# Shaping a nanobody against a formylmethanofuran dehydrogenase subunit E domain

How can a binder cover greasy side chains while satisfying the charges beside them? The site on this target, a formylmethanofuran dehydrogenase subunit E domain-containing protein from Methanobrevibacter, mixes both across helices and loops. Burying nonpolar surface is generally favorable, but stripping water from a charge is costly unless a partner takes its place.

Target sequence: MIKKFEDVTKFHGHECPGSAIGYKAAKIAAEKLNINPSEDEEIVAIVENDSCAVDSIQVVLSCTFGKGNLIFNDYGKGVYTIINRKENKAIRLSMKESFNPMKINPEFGSLKEKERNSSINNEEKKLLSKVTSEICNYIINMPDDEIFSIEEVKIDIPEKANIYKSIVCDKCGELTSEHRLKKYGKERVCIPCYESLKNK

Starting nanobody: EVQLVESGGGLVQPGGSLRLSCAASGFTFRYNSMSWVRQAPGKGLEWIGRILVLGDTDYNPSLKSLVTISRDNSKNTLYLQMNSLRAEDTATYYCARGRSTNSPDLDIWGQGTTVTVSS

Predicted structure:
């Protein structure tokens, strides 16, 4: 059963337009790729930004940083690629330039600025909440292709994660996955310790 | 019940202007793209244009300079402004829910309103 937007907001802690965008993307991908939640190890998400939308991808598709089936490419792009390994299918969703949720309610920007600056009063907080919910409802309910360019793609399927044992860093003693240790002379040290030693 | 009801048709002289309205009910108007389509007597359907949820418009290139589509979400109403009307613009004008550019997305239609352009 596909998770609801309320499950995303419970996880994320509040409603935001970014999480509604990510929920929409996840829902589109689930429909077009025939995603079955019981087979979530076969689903991979490649996200090209670290916005609130990524939380929705994780909740809805069970593609998580910790499971290794959420891949982050730090490009700042509004692009989400979802891969169903079982079906050998992938879909690329790219946010359209024409999509501007500020057109839904222009007050959102000014109210968010007040919130960021801690100058927002209680009446304005209520209004911000109402405006945010309105924007989220538009995003969830409006046509898919008014938000995203949607394209079936061929992509190299990422390999599943390896299992590595943890051993101690020779400098700080902290447990570190063995494939992440660096050699410094005859020692094997964690990356922070390596960088500290190298910069001396 | 889902309904679209066009109004504002009638007789207009060549060179004149006319604004058609389409009242929507039974669905959440503001979440839907809307289109105008017309049918001249004895002819096929001709797509006029659409307005997207956030207000962007897209028009049939042959009609682009003559028409403007707008919406008022507070009144659940779609509008078609037509200018510099000619006899060849005589048709039944329909509003429809959805987009027509990529698929037969026009799933709900009004009954139409007739515009006659004549001296």
């Amino acid at each position: 059963m596909i998770k609801k937007f309320e499950d995303v907001t419970k996880f994320h802690g509040h409603e935001c337009p970014g999480s509604a965008i990510g929920y929409k993307a996840a829902k589109i991908a689930a429909e077009k790729l025939n995603i079955n939640p019981s087979e979530d190890e076969e689903i991979v998400a490649i996200v090209e930004n670290d916005s609130c939308a990524v939380d929705s991808i994780q909740v809805v598709l069970s593609c998580t940083f910790g499971k290794g089936n959420l891949i982050f490419n730090d490009y700042g792009k509004g692009v989400y690629t979802i891969i169903n390994r079982k079906e050998n299918k992938a879909i690329r969703l790219s946010m359209k330039e024409s999509f501007n949720p500020m057109k839904i309610n222009p007050e959102f920007g000014s109210l968010k600025e007040k919130e960021r600056n801690s100058s927002i009063n209680n009446e304005e907080k209520k209004l911000l909440s109402k405006v945010t919910s309105e924007i989220c409802n538009y995003i969830i309910n409006m046509p898919d292709d008014e938000i995203f360019s949607i394209e079936e793609v061929k992509i190299d399927i990422p390999e599943k994660a390896n299992i590595y044992k943890s051993i101690v860093c020779d400098k700080c003693g902290e447990l570190t996955s063995e494939h992440r240790l660096k050699k410094y002379g005859k020692e094997r040290v964690c990356i922070p310790c390596y960088e500290s030693l190298k910069n001396k | 019940e889902v309904q679209l009801v066009e109004s504002g048709g009638g007789l207009v002289q060549p060179g004149g202007s006319l604004r058609l309205s389409c009242a929507a009910s039974g669905f959440t108007f503001r979440y839907n793209s809307m289109s105008w389509v017309r049918q001249a007597p004895g002819k096929g359907l001709e797509w006029i244009g659409r307005i997207l949820v956030l207000g962007d418009t897209d028009y049939n290139p042959s009609l682009k300079s003559l028409v403007t589509i707008s919406r008022d979400n507070s009144k659940n109403t779609l509008y078609l402004q037509m200018n510099s009307l000619r006899a060849e613009d005589t048709a039944t004008y329909y509003c429809a829910r959805g987009r027509s550019t990529n698929s037969p997305d026009l799933d709900i239609w009004g009954q139409g309103t007739t515009v006659t352009v004549s001296s």

All structures and binding effects here are computed, not measured. Residues are numbered sequentially along each chain, without an antibody scheme. Each variant mutates the binder and is made from, and compared with, the best design so far.

## Y31->F, L54->K and D56->S

In CDR1, Y31 lies against target N137, Y138 and N141. In CDR2, L54 meets target F99, I104 and M142, while D56 forms a salt bridge with target K103.

This variant is expected to be a much weaker binder and has no reliable pose. Lysine probably suits the nonpolar patch poorly, though losing the salt bridge or the tyrosine hydroxyl may also matter.

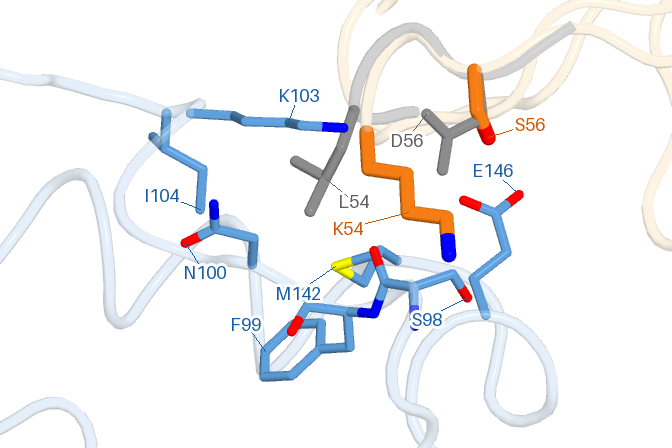
L54->K and D56->S overlaid on the earlier pose near target F99, K103, I104 and M142, with old side chains gray, new ones orange and target residues blue. Here and below, any dashes link polar atoms that lie close in one sampled model; some don't hold up in repeat predictions, and the text doesn't count them.

## Y31->S and R99->E

Y31 rests on target Y138 and its neighbors, and R99 in CDR3 pairs with target D145.

A far weaker binder is predicted, with no dependable placement. Serine gives up the ring's packing surface, and glutamate may repel the target's aspartate.

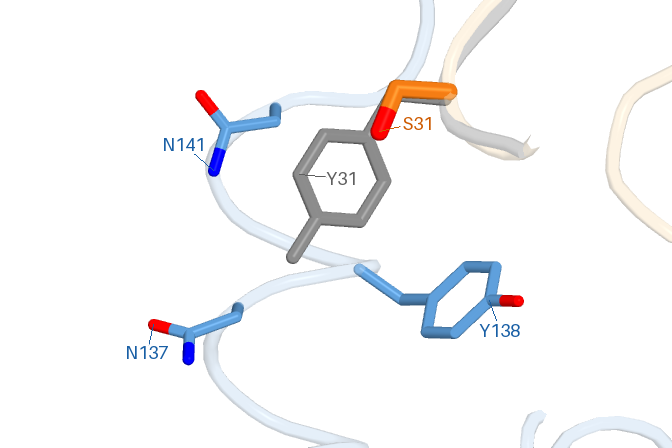
Y31->S on the earlier pose, beside target N137, Y138 and N141.

## L54->N and D56->Y

These mutations replace the leucine on the target's nonpolar patch and the aspartate paired with target K103.

Predicted binding falls sharply, and the pose is uncertain. Asparagine may be too polar for the patch, and tyrosine cannot preserve the charge pair.

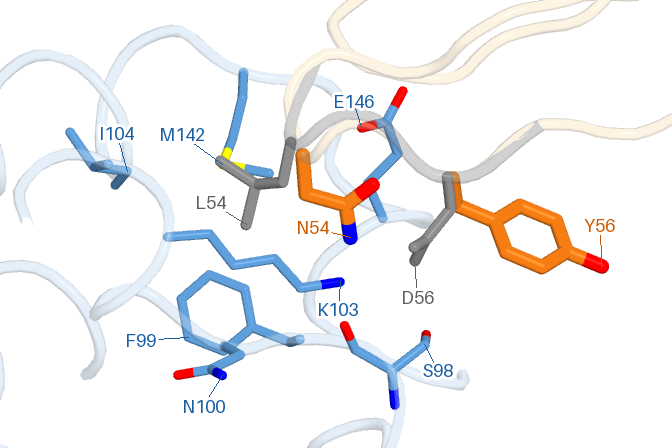
L54->N and D56->Y on the earlier pose, near target F99, K103, I104 and M142.

## Y31->H and L52->S

Y31 covers the target helix around Y138, while L52 in CDR2 leans on target E146.

The result is expected to be a much weaker binder, without a convincing pose. Both replacements are smaller and more polar, so lost packing is a plausible cause.

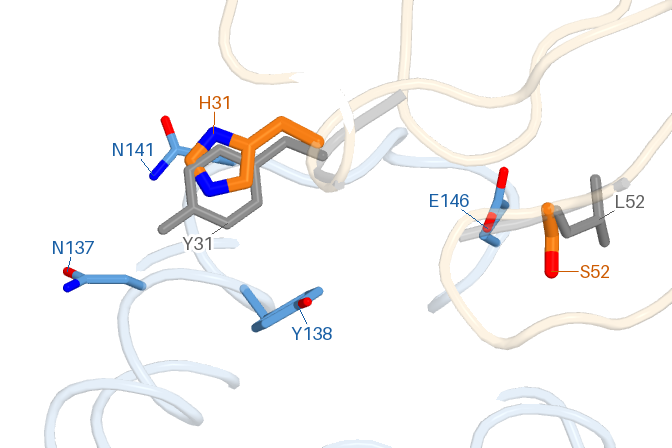
Y31->H and L52->S on the earlier pose, with target N137, Y138, N141 and E146.

## V53->L and L54->I

V53 in CDR2 nestles among target Y138, M142, P143 and E146, with a backbone hydrogen bond to E146. Its neighbor L54 also touches target M142.

Conservative as they look, these mutations are expected to give a far weaker binder, and no trustworthy pose emerges. Both residues stay nonpolar, which suggests that size or branching matters here.

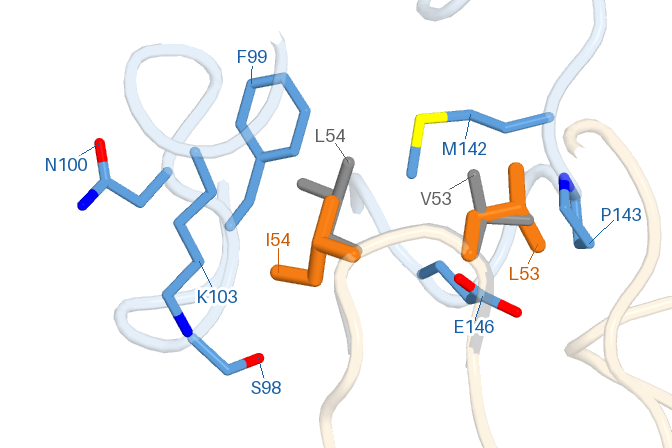
V53->L and L54->I on the earlier pose, near target F99, M142, P143 and E146.

## R30->K and R99->D

R30 in CDR1 lies against target Y138, and R99 supplies the salt bridge to target D145.

Modelled binding is much weaker, with no settled pose. Lysine preserves the charge at 30, so suspicion falls on the new acid near target D145 and E146.

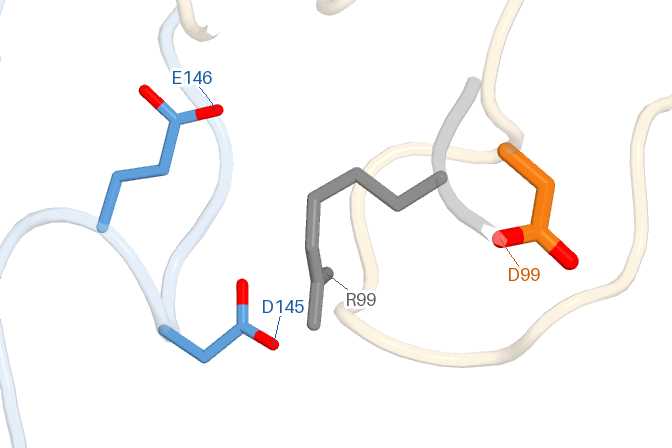
R99->D on the earlier pose, beside target D145 and E146.

## R30->K and R99->N

The same two arginines change, one touching target Y138 and the other paired with target D145.

This variant is expected to be a stronger binder, and both mutations carry forward. K30 keeps the contact with target Y138, while N99 only grazes target D145 and E146, so the salt bridge appears dispensable. The sole difference from the preceding variant is an amide instead of an acid at 99, supporting the idea of charge repulsion. Which mutation brings the gain over the start is unresolved.

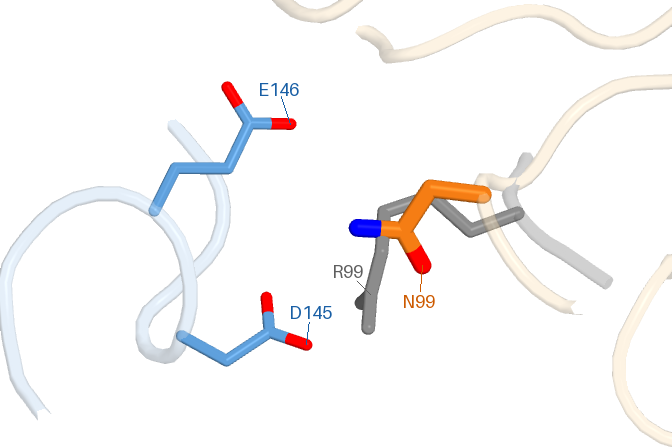
R99->N beside target D145 and E146.

## K30->V, L52->Y and V53->F

K30 contacts target Y138, L52 contacts target E146, and V53 touches both.

The prediction is a far weaker binder that cannot be placed reliably. Two aromatic rings may crowd the CDR2 interface, and valine at 30 may be too short to maintain its contact.

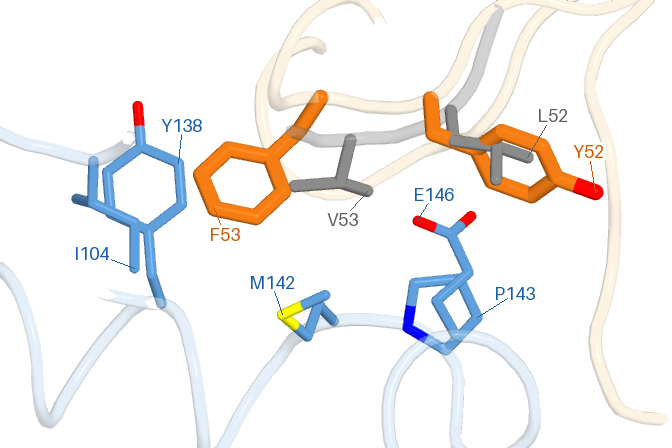
L52->Y and V53->F on the earlier pose, near target Y138, M142, P143 and E146.

## N32->S and P104->R

Neither N32 in CDR1 nor P104 in CDR3 touches the target consistently.

A stronger binder is expected, and this becomes the best design so far. S32 still lacks steady contact, and R104 merely brushes target D145. Elsewhere, binder S100 gains a backbone-to-backbone hydrogen bond with target D144, and binder S103 gains packing against target P143 and a backbone hydrogen bond to D145. Removing proline may let CDR3 settle differently, although neither mutation is tested alone.

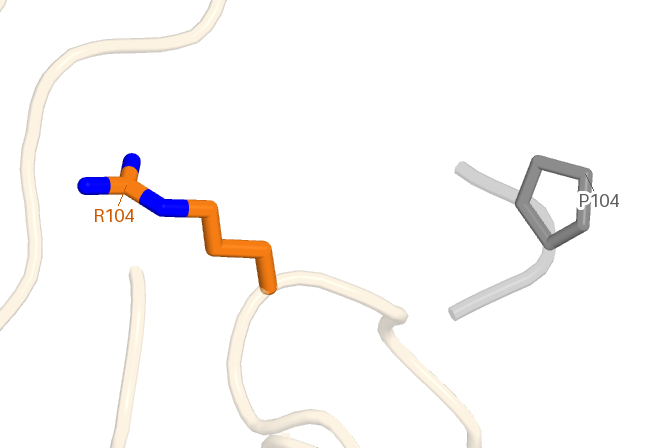
P104->R, with the earlier binder overlaid on the variant's pose and no target residue close enough to draw.

## N102->L and D105->N

Within CDR3, N102 skims target D145, and D105 has no lasting contact.

The variant is expected to be a comparable binder, and neither mutation is kept. L102 likewise skims D145 and N105 finds no steady partner, suggesting that both positions are peripheral.

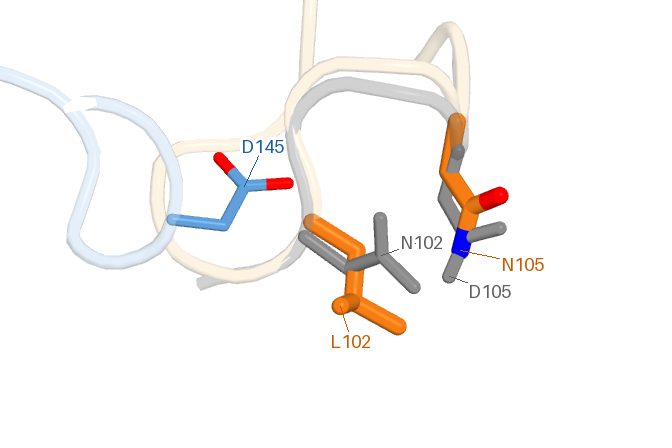
N102->L and D105->N with target D145.

## K30->Q and L54->F

K30 rests on target Y138, and L54 at this stage touches target F99, K103, I104 and M142.

Together the mutations are expected to make a much weaker binder. Q30 retains its contact, and F54 keeps the leucine's partners while adding target N100 and P101. These contacts do not explain the loss: touching more residues need not mean fitting better.

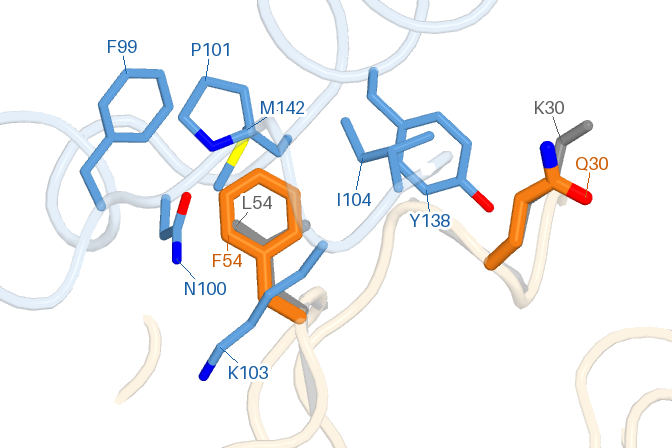
K30->Q and L54->F with target F99, N100, P101, K103, I104, Y138 and M142.

## S103->T, R104->L and D105->N

Binder S103 sits against target P143 and hydrogen bonds to D145 through both backbone and side chain. R104 hardly reaches that aspartate, and D105 has no steady partner.

Predicted binding strengthens, and all three mutations are kept. T103 preserves the serine's interactions and adds packing against target D145, while L104 and N105 make no steady contact. Threonine's extra methyl beside a retained hydroxyl is a plausible benefit, but the other mutations may contribute by shaping the loop.

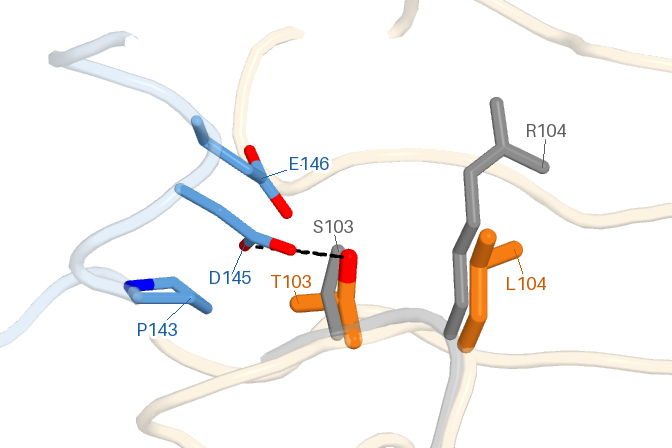
S103->T and R104->L near target P143, D145 and E146.

## K30->I, S33->I and V53->I

K30 and V53 both contact target Y138. S33 in CDR1, hydrogen bonded to target E146 at the start, now only lightly touches P143 and E146.

With three isoleucines, the variant is expected to be a far weaker binder and lacks a credible pose. Extra bulk at 33 or 53 may crowd the target around P143.

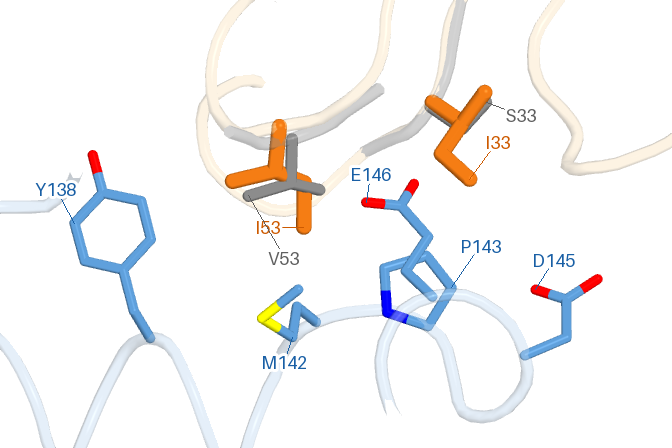
S33->I and V53->I on the earlier pose, near target Y138, M142, P143 and E146.

## Y31->F, S33->L and L54->Y

Y31 lies along the target helix, S33 is at the edge of target P143 and E146, and L54 covers the nonpolar patch.

Computed binding drops steeply, leaving the placement uncertain. A ring at 54 may fit poorly, as in the variant with phenylalanine there, but bulk at 33 or the missing hydroxyl at 31 could also be responsible.

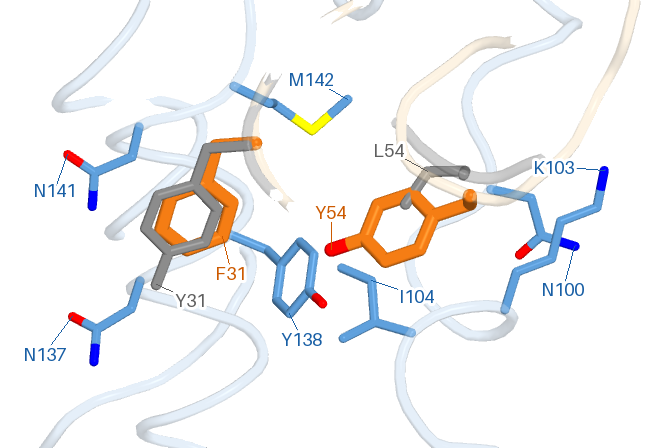
Y31->F and L54->Y on the earlier pose, near target K103, I104, Y138, N141 and M142.

## Y31->P, S33->G and T103->Y

Y31 meets target N137, Y138 and N141, S33 makes only glancing contact, and T103 engages target P143 and D145.

A much weaker binder is expected, with no well-defined pose. Proline and glycine may alter the CDR1 backbone, while tyrosine probably cannot reproduce threonine's close hydrogen bonding.

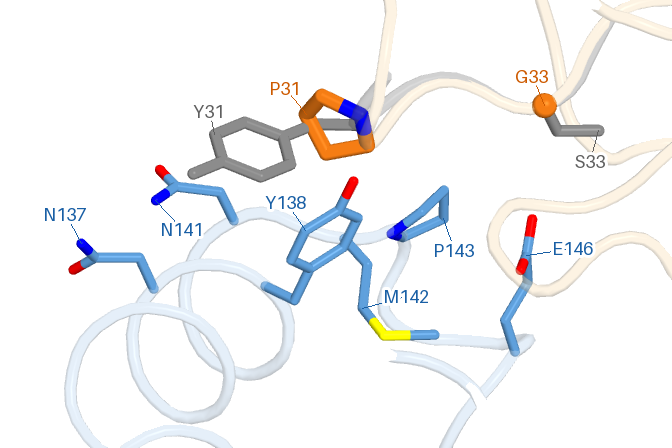
Y31->P and S33->G on the earlier pose, near target N137, Y138, N141, P143 and E146.

## Y31->W and T103->V

Y31 presses against the target helix, and the T103 hydroxyl hydrogen bonds to target D145.

This pair is expected to yield a far weaker binder. W31 touches the same target residues as tyrosine. V103 keeps the packing and backbone hydrogen bond but loses the side-chain bond to D145. That loss is a reasonable explanation, though tryptophan's bulk cannot be excluded.

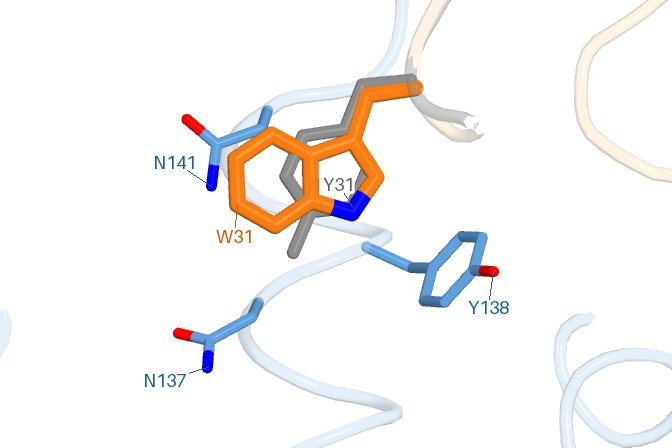
Y31->W beside target N137, Y138 and N141.

## The final design

The best design overall carries R30->K, N32->S, R99->N, S103->T, P104->L (by way of arginine) and D105->N. It is expected to be a much stronger binder than the start, and its interface is predicted with confidence.

Final sequence: EVQLVESGGGLVQPGGSLRLSCAASGFTFKYSSMSWVRQAPGKGLEWIGRILVLGDTDYNPSLKSLVTISRDNSKNTLYLQMNSLRAEDTATYYCARGNSTNTLNLDIWGQGTTVTVSS

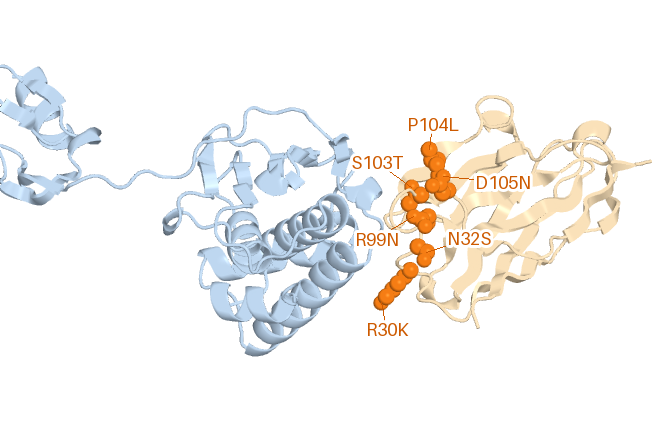
The final complex, with the target pale blue, the binder pale orange and side chains that differ from the start as orange spheres.

## What this target wants from a binder

The predictions favor compact aliphatic side chains in CDR2: L52 against target E146, V53 among target Y138, M142, P143 and E146, and L54 on target F99, I104 and M142. Beside them, the acidic binder D56 pairs with target K103. In CDR1, the long side chain of K30 and the ring of Y31 cover the helix around target Y138.

Along the target's acidic stretch, the favored design uses neutral hydrogen bonding. Binder S100 meets target D144 backbone to backbone, T103 offers target D145 a small side chain with a hydroxyl, and position 99 holds an amide.

The predictions argue against an acid at binder position 99. Less certainly, because these mutations always come with others, they also disfavor enlarging 33 or 53, replacing Y31, L52, L54 or D56, and putting a bulky or purely nonpolar side chain at 103.